Minibinder design against Pedobacter adenylosuccinate lyase

Target, adenylosuccinate lyase from Pedobacter (possibly a single domain): MNHDKPALLAALRVKLSKKKIDHLAEMAAAGYAAGDVFELCFHDEQQVAFRAAWILENIFIRYPDRFSAVTDAFLSRFHEQQNASARRHFAKILSLLSRPASVSAHALHFDGEAGQRLVSTVFDWLIDETVAVAVKAHCLQILANLASRQLWIAEELRQTIAYLQDRESIAFFGKARQVLRQLGKNAATA

Starting binder, 64 residues: RVKRFVKRFMRFYKRNGGNQKKAREFFDENTKDFTEEEKDKAFDLIIDALDYPEDYEDYLDEFE

Backbone model:
């Protein structure tokens, strides 16, 4: 996979099965190519960006040590993702990176102005009617995870859920149930 | 039984064009005896299935 960015790009220009995505993620991880995959997540061809983001998610889940090389760039550039399908994978990755142990390990990205930009982006996606339902479900989890760091997040999230709950999808409903319980537990221990 | 239900749910969801009202009713009717943990797992699996829109139909077949 090293210096194989043209070959990787060519592979991403055709429809890929889940098996091929898993295989490409394995090859990219073995070749230390997560950085190349990450950069392709912002490609102008929408299908290339989508498929790169799908591979990147697989690298994160299956080969987290190989993803670590791109964690800082991912967090810094999360707000730049405009591809609707790639946002789903980016939101999934962030939902896992925002868990307490991981957040503490990357505090520079979650505190201060950087953290405010991430949270603002996630709220923007959550309230945007054009954003896919699976992305909104991940946004709910991200915000619930980060609510313990800044108290205003929990209140804003509760208000947003109350507004959206009767208007949104089954995936939104299911995740909103879980998130509200998580927020309730945090408040009880505060 | 959670995975089997999710497979049935995703087939129903596809047949009905992603209609959210019908999806909500189907979920509620077919999970009355699920624990909260089972419902949470079912929702998580549904969200995972929705994460693969490019291969949505192929992904459902893998649940068989």
């Amino acid at each position: 996979m090293n210096h194989d960015k043209p070959a990787l790009l060519a592979a991403l220009r055709v429809k890929l099965s889940k098996k091929k995505i898993d295989h490409l993620a394995e090859m990219a991880a073995a070749g230390y190519a997560a950085g190349d995959v990450f950069e392709l997540c912002f490609h102008d061809e929408q299908q290339v960006a989508f498929r790169a983001a799908w591979i990147l998610e697989n690298i994160f889940i299956r080969y987290p040590d190989r993803f670590s090389a791109v964690t800082d760039a991912f967090l810094s550039r999360f707000h730049e993702q405009q591809n609707a399908s790639a946002r789903r994978h980016f939101a999934k990755i962030l939902s896992l990176l925002s868990r307490p142990a991981s957040v503490s390990a990357h505090a520079l990205h979650f505190d201060g102005e950087a953290g405010q930009r991430l949270v603002s982006t996630v709220f923007d996606w959550l309230i945007d009617e054009t954003v896919a339902v699976a992305v909104k479900a991940h946004c709910l989890q991200i915000l619930a995870n980060l609510a313990s760091r800044q108290l205003w997040i929990a209140e804003e999230l509760r208000q947003t859920i109350a507004y959206l709950q009767d208007r949104e999808s089954i995936a939104f409903f299911g995740k909103a149930r879980q998130v509200l319980r998580q927020l309730g537990k945090n408040a009880a221990t505060a | 039984r959670v995975k089997r239900f999710v497979k049935r749910f995703m087939r129903f969801y596809k047949r009905n064009g992603g209609n959210q009202k019908k999806a909500r009713e189907f979920f509620d009717e077919n999970t009355k005896d699920f624990t909260e943990e089972e419902k949470d797992k079912a929702f998580d699996l549904i969200i995972d299935a929705l994460d693969y829109p490019e291969d949505y139909e192929d992904y459902l077949d893998e649940f068989e």

The site was mostly helical. The binder's first two helices met the target around Ile170, while its third ran from the target's Arg181 and Gln178 past Arg88 to Trp54 and Lys18. All structures and outcomes here were computed, and none was tested experimentally. Every swap was in the binder, and the starting design was the first running best.

Trial 1 was A23N+D40L+E54R. Asp40 had contacted the target's Gln178 and formed a salt bridge with Arg181, while Ala23 grazed the target's Ile170 and Glu54 its Lys15. The set was computed to be unfavorable. No reliable pose emerged, so the cause was unclear, although leucine could not have kept the salt bridge.

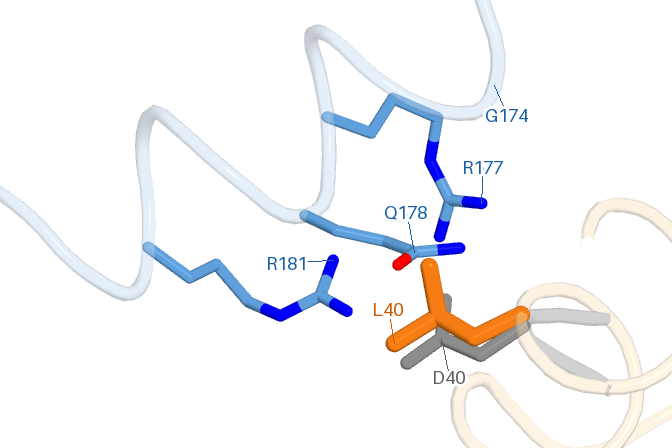
D40L, overlaid on the earlier pose near Gln178 and Arg181, with the old side chain gray, the new one orange and target residues blue. Dashes in these pictures mark polar contacts in a single prediction; some don't hold up in repeat predictions, and the text doesn't count them.

Trial 2 tried F43I+D51E+P53I in the third helix. Phe43 had packed against the target's Ile170 and Gly174, Asp51 lay against its Arg88, and Pro53 had no stable partner. A predicted gain made this the running best. Ile43 kept the same partners, and Glu51 additionally reached the target's Ala134 and hydrogen-bonded to His138. The pose shifted, pairing the binder's Glu54 and Asp55 with Arg88. Glutamate's extra reach probably helped, as might removing a helical proline.

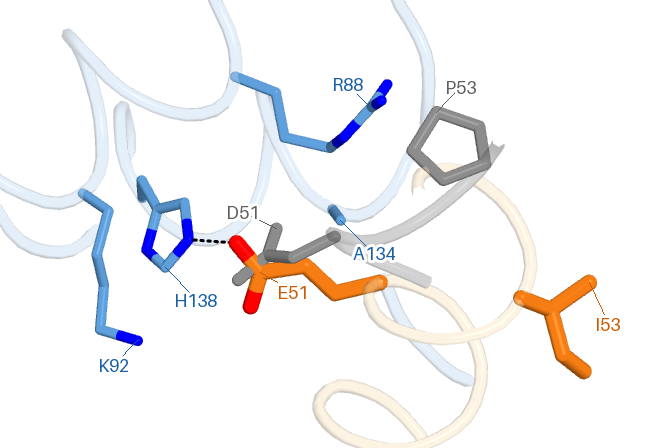
D51E+P53I, with the target's Arg88, Ala134 and His138.

Trial 3 combined F9Y+D55F+Y59F+E62G. Phe9 had touched the target's Ile170, and Asp55 paired with its Arg88. Tyr59 lay on the target's Leu16 and Ile21, hydrogen-bonding to the Leu16 backbone, and Glu62 met its Gln47, Phe50 and Arg51. The swaps were expected to enhance affinity greatly and were carried forward. Phe55 and Phe59 both settled on the target's Phe50 and Trp54, also reaching His89 and Ile21 respectively. Tyr9 stayed on Ile170, and Gly62 made little contact. Burying the aromatic patch likely outweighed the lost salt bridges.

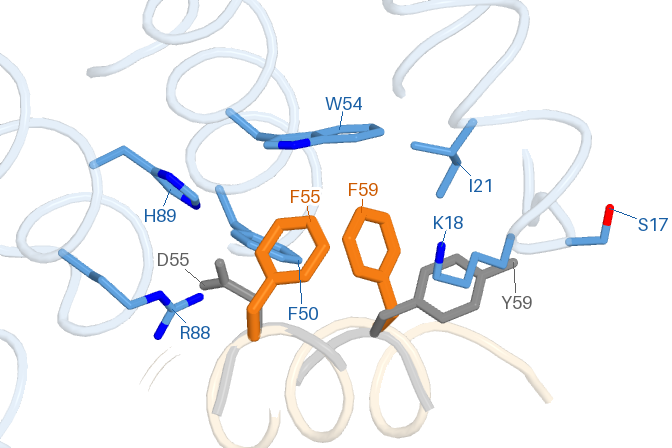
Y59F+D55F, with the target's Ile21, Phe50, Trp54 and His89.

Trial 4 made D40E+I43V+E51F+E64Y. Asp40 had engaged the target's Gln178 and Arg181, Ile43 its Ile170 and Gly174, and Glu51 its Arg88, Ala134 and His138. Glu64 only brushed the target's Lys15. The result was a large predicted loss. Glu40 preserved its contacts and Tyr64 found no lasting ones. Val43 fell short of Ile170, and Phe51 packed against His138 without the hydrogen bond, so either could have been responsible.

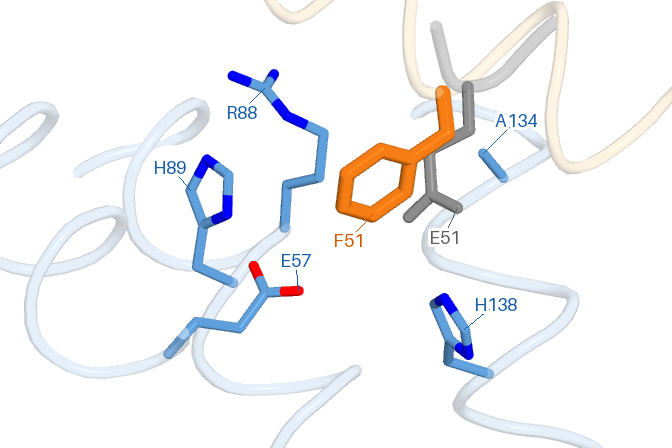
E51F, with the target's Arg88, His89, Ala134 and His138.

Trial 5 introduced Q20E+E51V+E54L. Gln20 had rested on the target's Ser169, Glu51 held the bond to its His138, and Glu54 skimmed its Arg88 and Ala132. This was predicted to be strongly deleterious. Glu20 and Leu54 changed little, but Val51 retained only Arg88. The pose moved, and the binder's Asp58 left the target's Gln47 and Phe50. A short, nonpolar side chain at 51 seemed unable to anchor the helix.

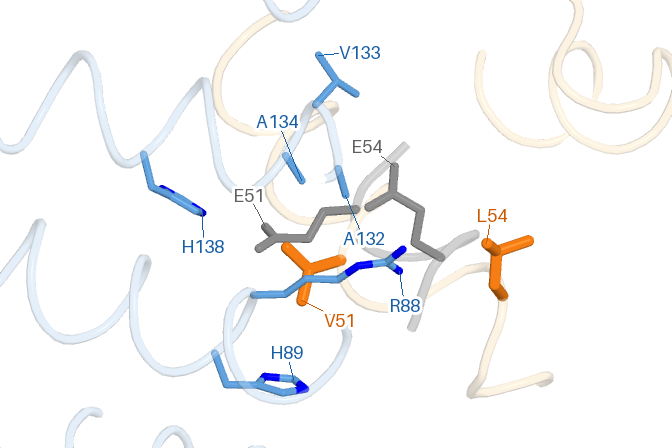
E51V+E54L, with the target's Arg88, Ala134 and His138.

In trial 6, D44N+E54N+D61K replaced acidic residues. Asp44 had hydrogen-bonded to the target's Gln178, Glu54 lay at the edge of its Arg88 and Ala132, and Asp61 grazed its Gln47. The combination was predicted to be beneficial and became the running best. The new residues kept those contacts. Elsewhere, the binder's Tyr52 picked up the target's Lys18, and Phe63 left its Leu16 and Ser17. These small changes did not explain the result.

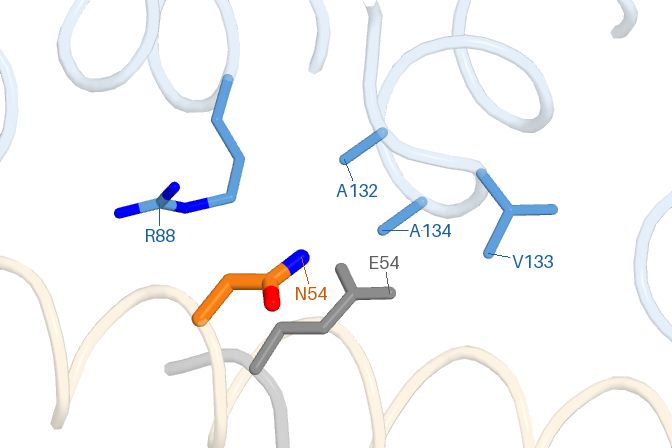
E54N, with the target's Arg88 and Ala132.

Trial 7 was I43F+N54E+F55D+F63W. Ile43 had sat on the target's Ile170 and Gly174, and Asn54 near its Arg88. Phe55 covered the target's Ile21, Phe50, Trp54 and His89, and Phe63 its Leu12 and Arg13. Affinity was expected to fall sharply. Glu54 and Asp55 both formed salt bridges with Arg88, but position 55 abandoned the aromatic patch. Phe43 kept its partners, and Trp63 moved to the target's Lys15. Charge pairing again appeared a poor substitute for nonpolar burial.

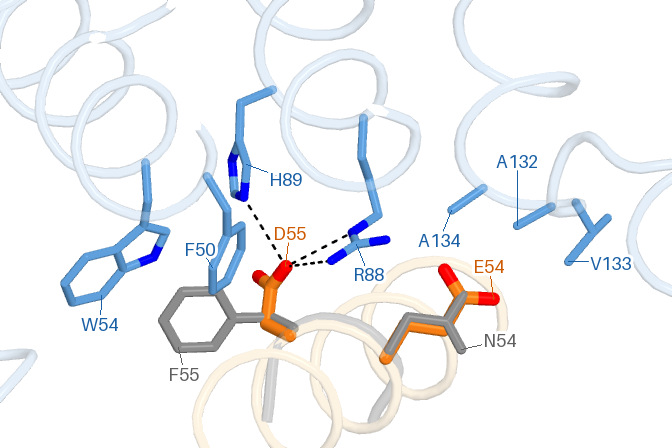
F55D+N54E, with the target's Phe50, Trp54, Arg88 and His89.

Trial 8 applied Q20D+R24K+F63W, where the old residues had touched the target's Ser169, its Ile170, and its Leu12 and Arg13, respectively. The change was predicted to be neutral and was not kept. Asp20 and Lys24 held the same partners, while Trp63 lay along the target's Lys15, Leu16 and Ser17. These positions seemed to have some latitude, making Trp63 an unlikely culprit in the previous trial.

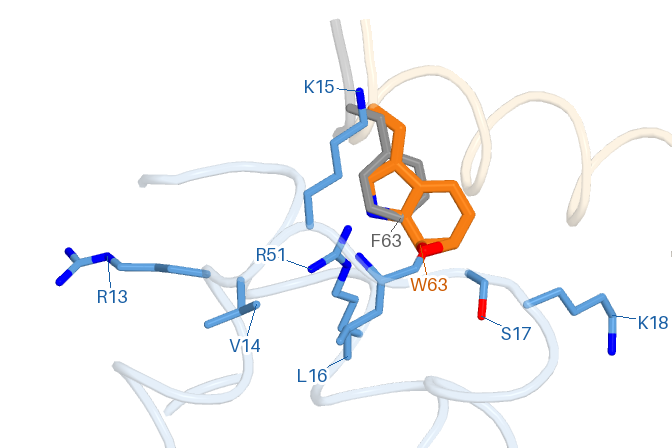
F63W, with the target's Arg13, Lys15, Leu16 and Ser17.

Trial 9 tested E51D+F55Y+F63M. Glu51 had bonded to the target's His138, Phe55 occupied its aromatic patch, and Phe63 lay on its Leu12 and Arg13. The variant was computed to be highly unfavorable. Asp51 gained a salt bridge to the target's Arg88 but lost His138, Tyr55 kept only the target's His89, and Met63 moved to its Lys15. Aspartate was probably too short, and the tyrosine hydroxyl may have been awkward to bury.

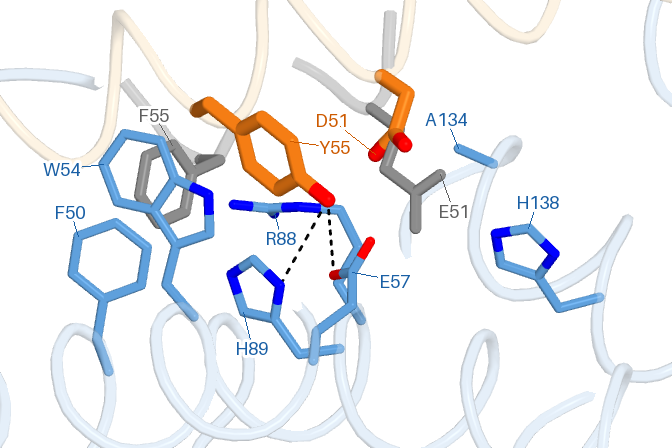
F55Y+E51D, with the target's Phe50, Trp54, His89 and His138.

Trial 10 brought in K41E+I43F+G62E. Lys41 had no consistent partner, Ile43 packed on the target's Ile170 and Gly174, and Gly62 barely met its Gln47 and Arg51. A predicted loss followed. Glu41 stayed free, Phe43 kept the same partners, and Glu62 paired with the target's Lys15. However, the binder's Tyr9 lost Ile170 and Phe55 lost the target's Ile21, suggesting that the bulkier residues disturbed nearby packing.

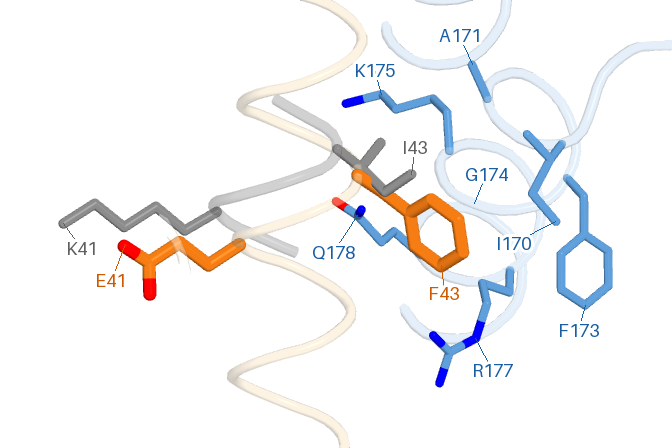
I43F+K41E, with the target's Ile170 and Gly174.

Trial 11 comprised I47F+L50F+Y52F+F59Y. Ile47 had nestled among the target's Ala134, Ala137, Ala171 and Lys175. Leu50 touched the target's Val133, Tyr52 its Lys18, and Phe59 its Phe50 and Trp54. The set was expected to reduce affinity substantially. The binder's Phe47 added Val133, but its Phe50 and Phe52 made no stable contact. Tyr59 left Trp54 and met the target's Ile21 and Arg51. Crowding of the alanine-lined surface and the added hydroxyl were both plausible causes.

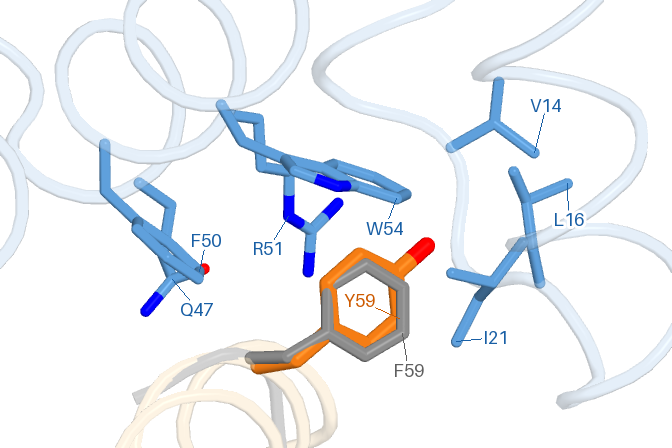
F59Y, with the target's Ile21, Phe50, Arg51 and Trp54.

Trial 12 was R24Q+D28Y+F55W+K61E. Arg24 had packed on the target's Ile170, which Asp28 only grazed. Phe55 covered the target's aromatic patch, and Lys61 brushed its Gln47. The predicted effect was negligible, so the running best stood. Gln24 and Tyr28 both touched Ile170, and Glu61 remained peripheral. Trp55 lost the target's Ile21 and His89 but held its Phe50 and Trp54, which may have been the contacts that mattered most.

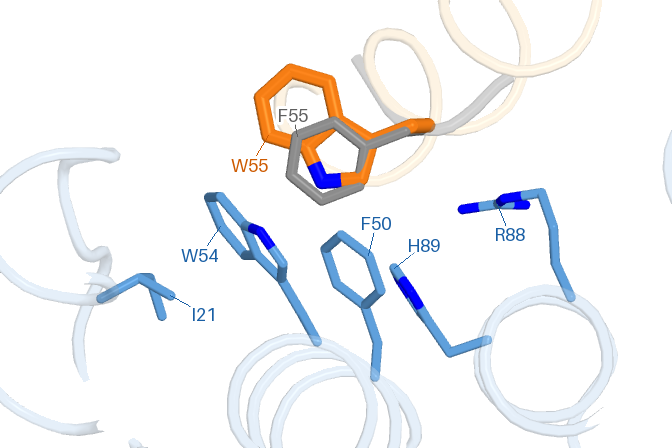
F55W, with the target's Ile21, Phe50, Trp54 and His89.

Trial 13 used E36H+I43S+K61A. Glu36 had formed a salt bridge with the target's Arg181, Ile43 covered its Ile170 and Gly174, and Lys61 skimmed its Gln47. The swaps were computed to be very unfavorable. His36 gave up the bridge, Ser43 reached only Gly174, and Ala61 changed little. The cost likely came from losing the charge pair, the nonpolar cover on Ile170, or both.

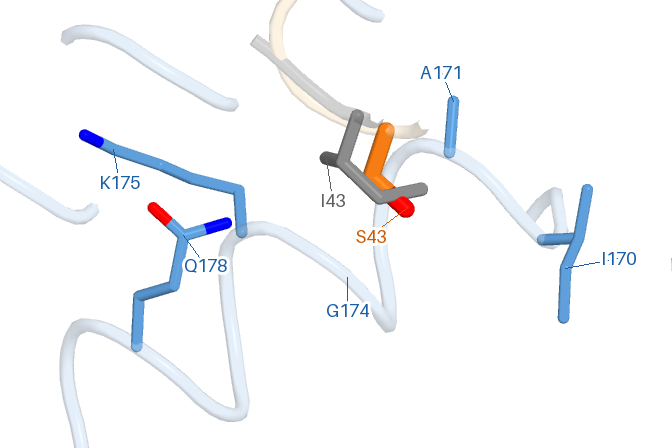
I43S, with the target's Ile170 and Gly174.

Trial 14 made A23L+D58Y+F63L. Ala23 had grazed the target's Ile170, and Phe63 lay on its Leu12 and Arg13. Asp58 touched the target's Phe50, hydrogen-bonded to its Gln47 and Ser85, and paired with its Arg88. A large loss was predicted. Tyr58 still packed on Phe50 and Ser85, but the polar network was gone, which was the likeliest cause. Leu23 made no steady contact, and Leu63 shifted to the target's Lys15 and Leu16.

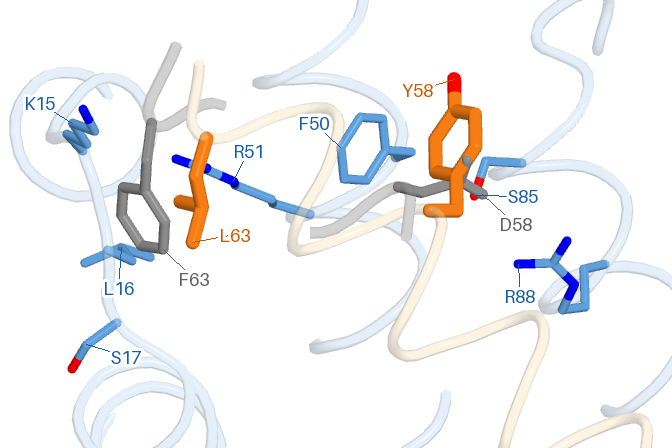
D58Y+F63L, with the target's Lys15, Phe50, Ser85 and Arg88.

Trial 15 combined R24Q+F27L+G62E. Arg24 and Phe27 had both packed on the target's Ile170, and Gly62 barely reached its Gln47 and Arg51. This was predicted to be deleterious. Gln24 stayed in contact, but Leu27 hardly touched Ile170 and the binder's Ile43 lost it. Glu62 gained a salt bridge to the target's Arg51 and a hydrogen bond to its Leu16 backbone, which apparently did not make up for the thinner packing.

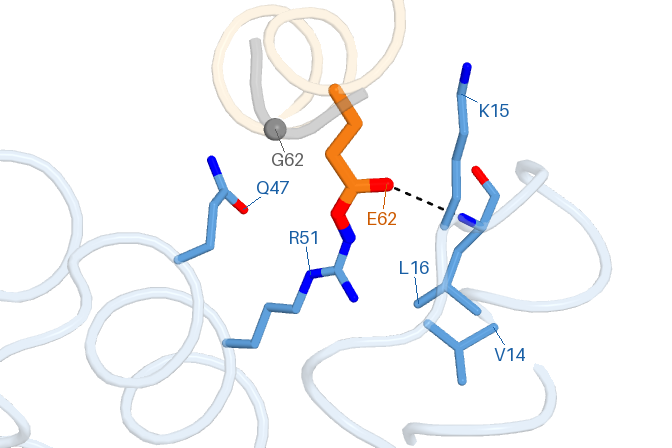
G62E, with the old binder overlaid on the new pose near the target's Lys15, Leu16 and Arg51.

The best design overall came from trial 6 and also carried the swaps of trials 2 and 3. It was computed to be far more favorable than the start, with a confidently predicted interface.

Final binder: RVKRFVKRYMRFYKRNGGNQKKAREFFDENTKDFTEEEKDKAINLIIDALEYINFYEDFLKGFE

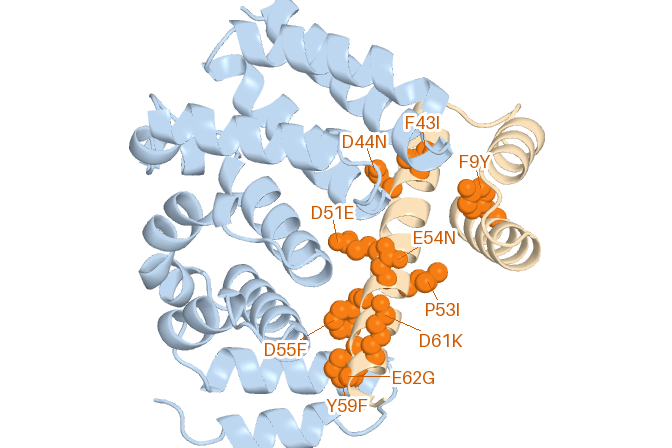
The final complex, with the target pale blue, the binder pale orange and side chains that differ from the start as orange spheres.

Since swaps always came in groups, preferences at single positions remained inferences. The predictions favored nonpolar cover of two target regions. Phe50 and Trp54 suited phenylalanine at binder positions 55 and 59, with tryptophan tolerated at 55. The surface from Ile170 to Ala134 suited the binder's Phe27, Ile43 and Ile47.

They also favored well-placed acids on the binder: Glu51, long enough to reach the target's His138, Asp58 beside its Gln47, Ser85 and Arg88, and Glu36 and Asp40 facing its Arg181. Binder positions 20, 24 and 61 appeared more forgiving. The predictions argued against removing those acids, shrinking or enlarging Ile43, placing tyrosine at 55 or 59, restoring glutamate at 62, and trading nonpolar packing for extra salt bridges.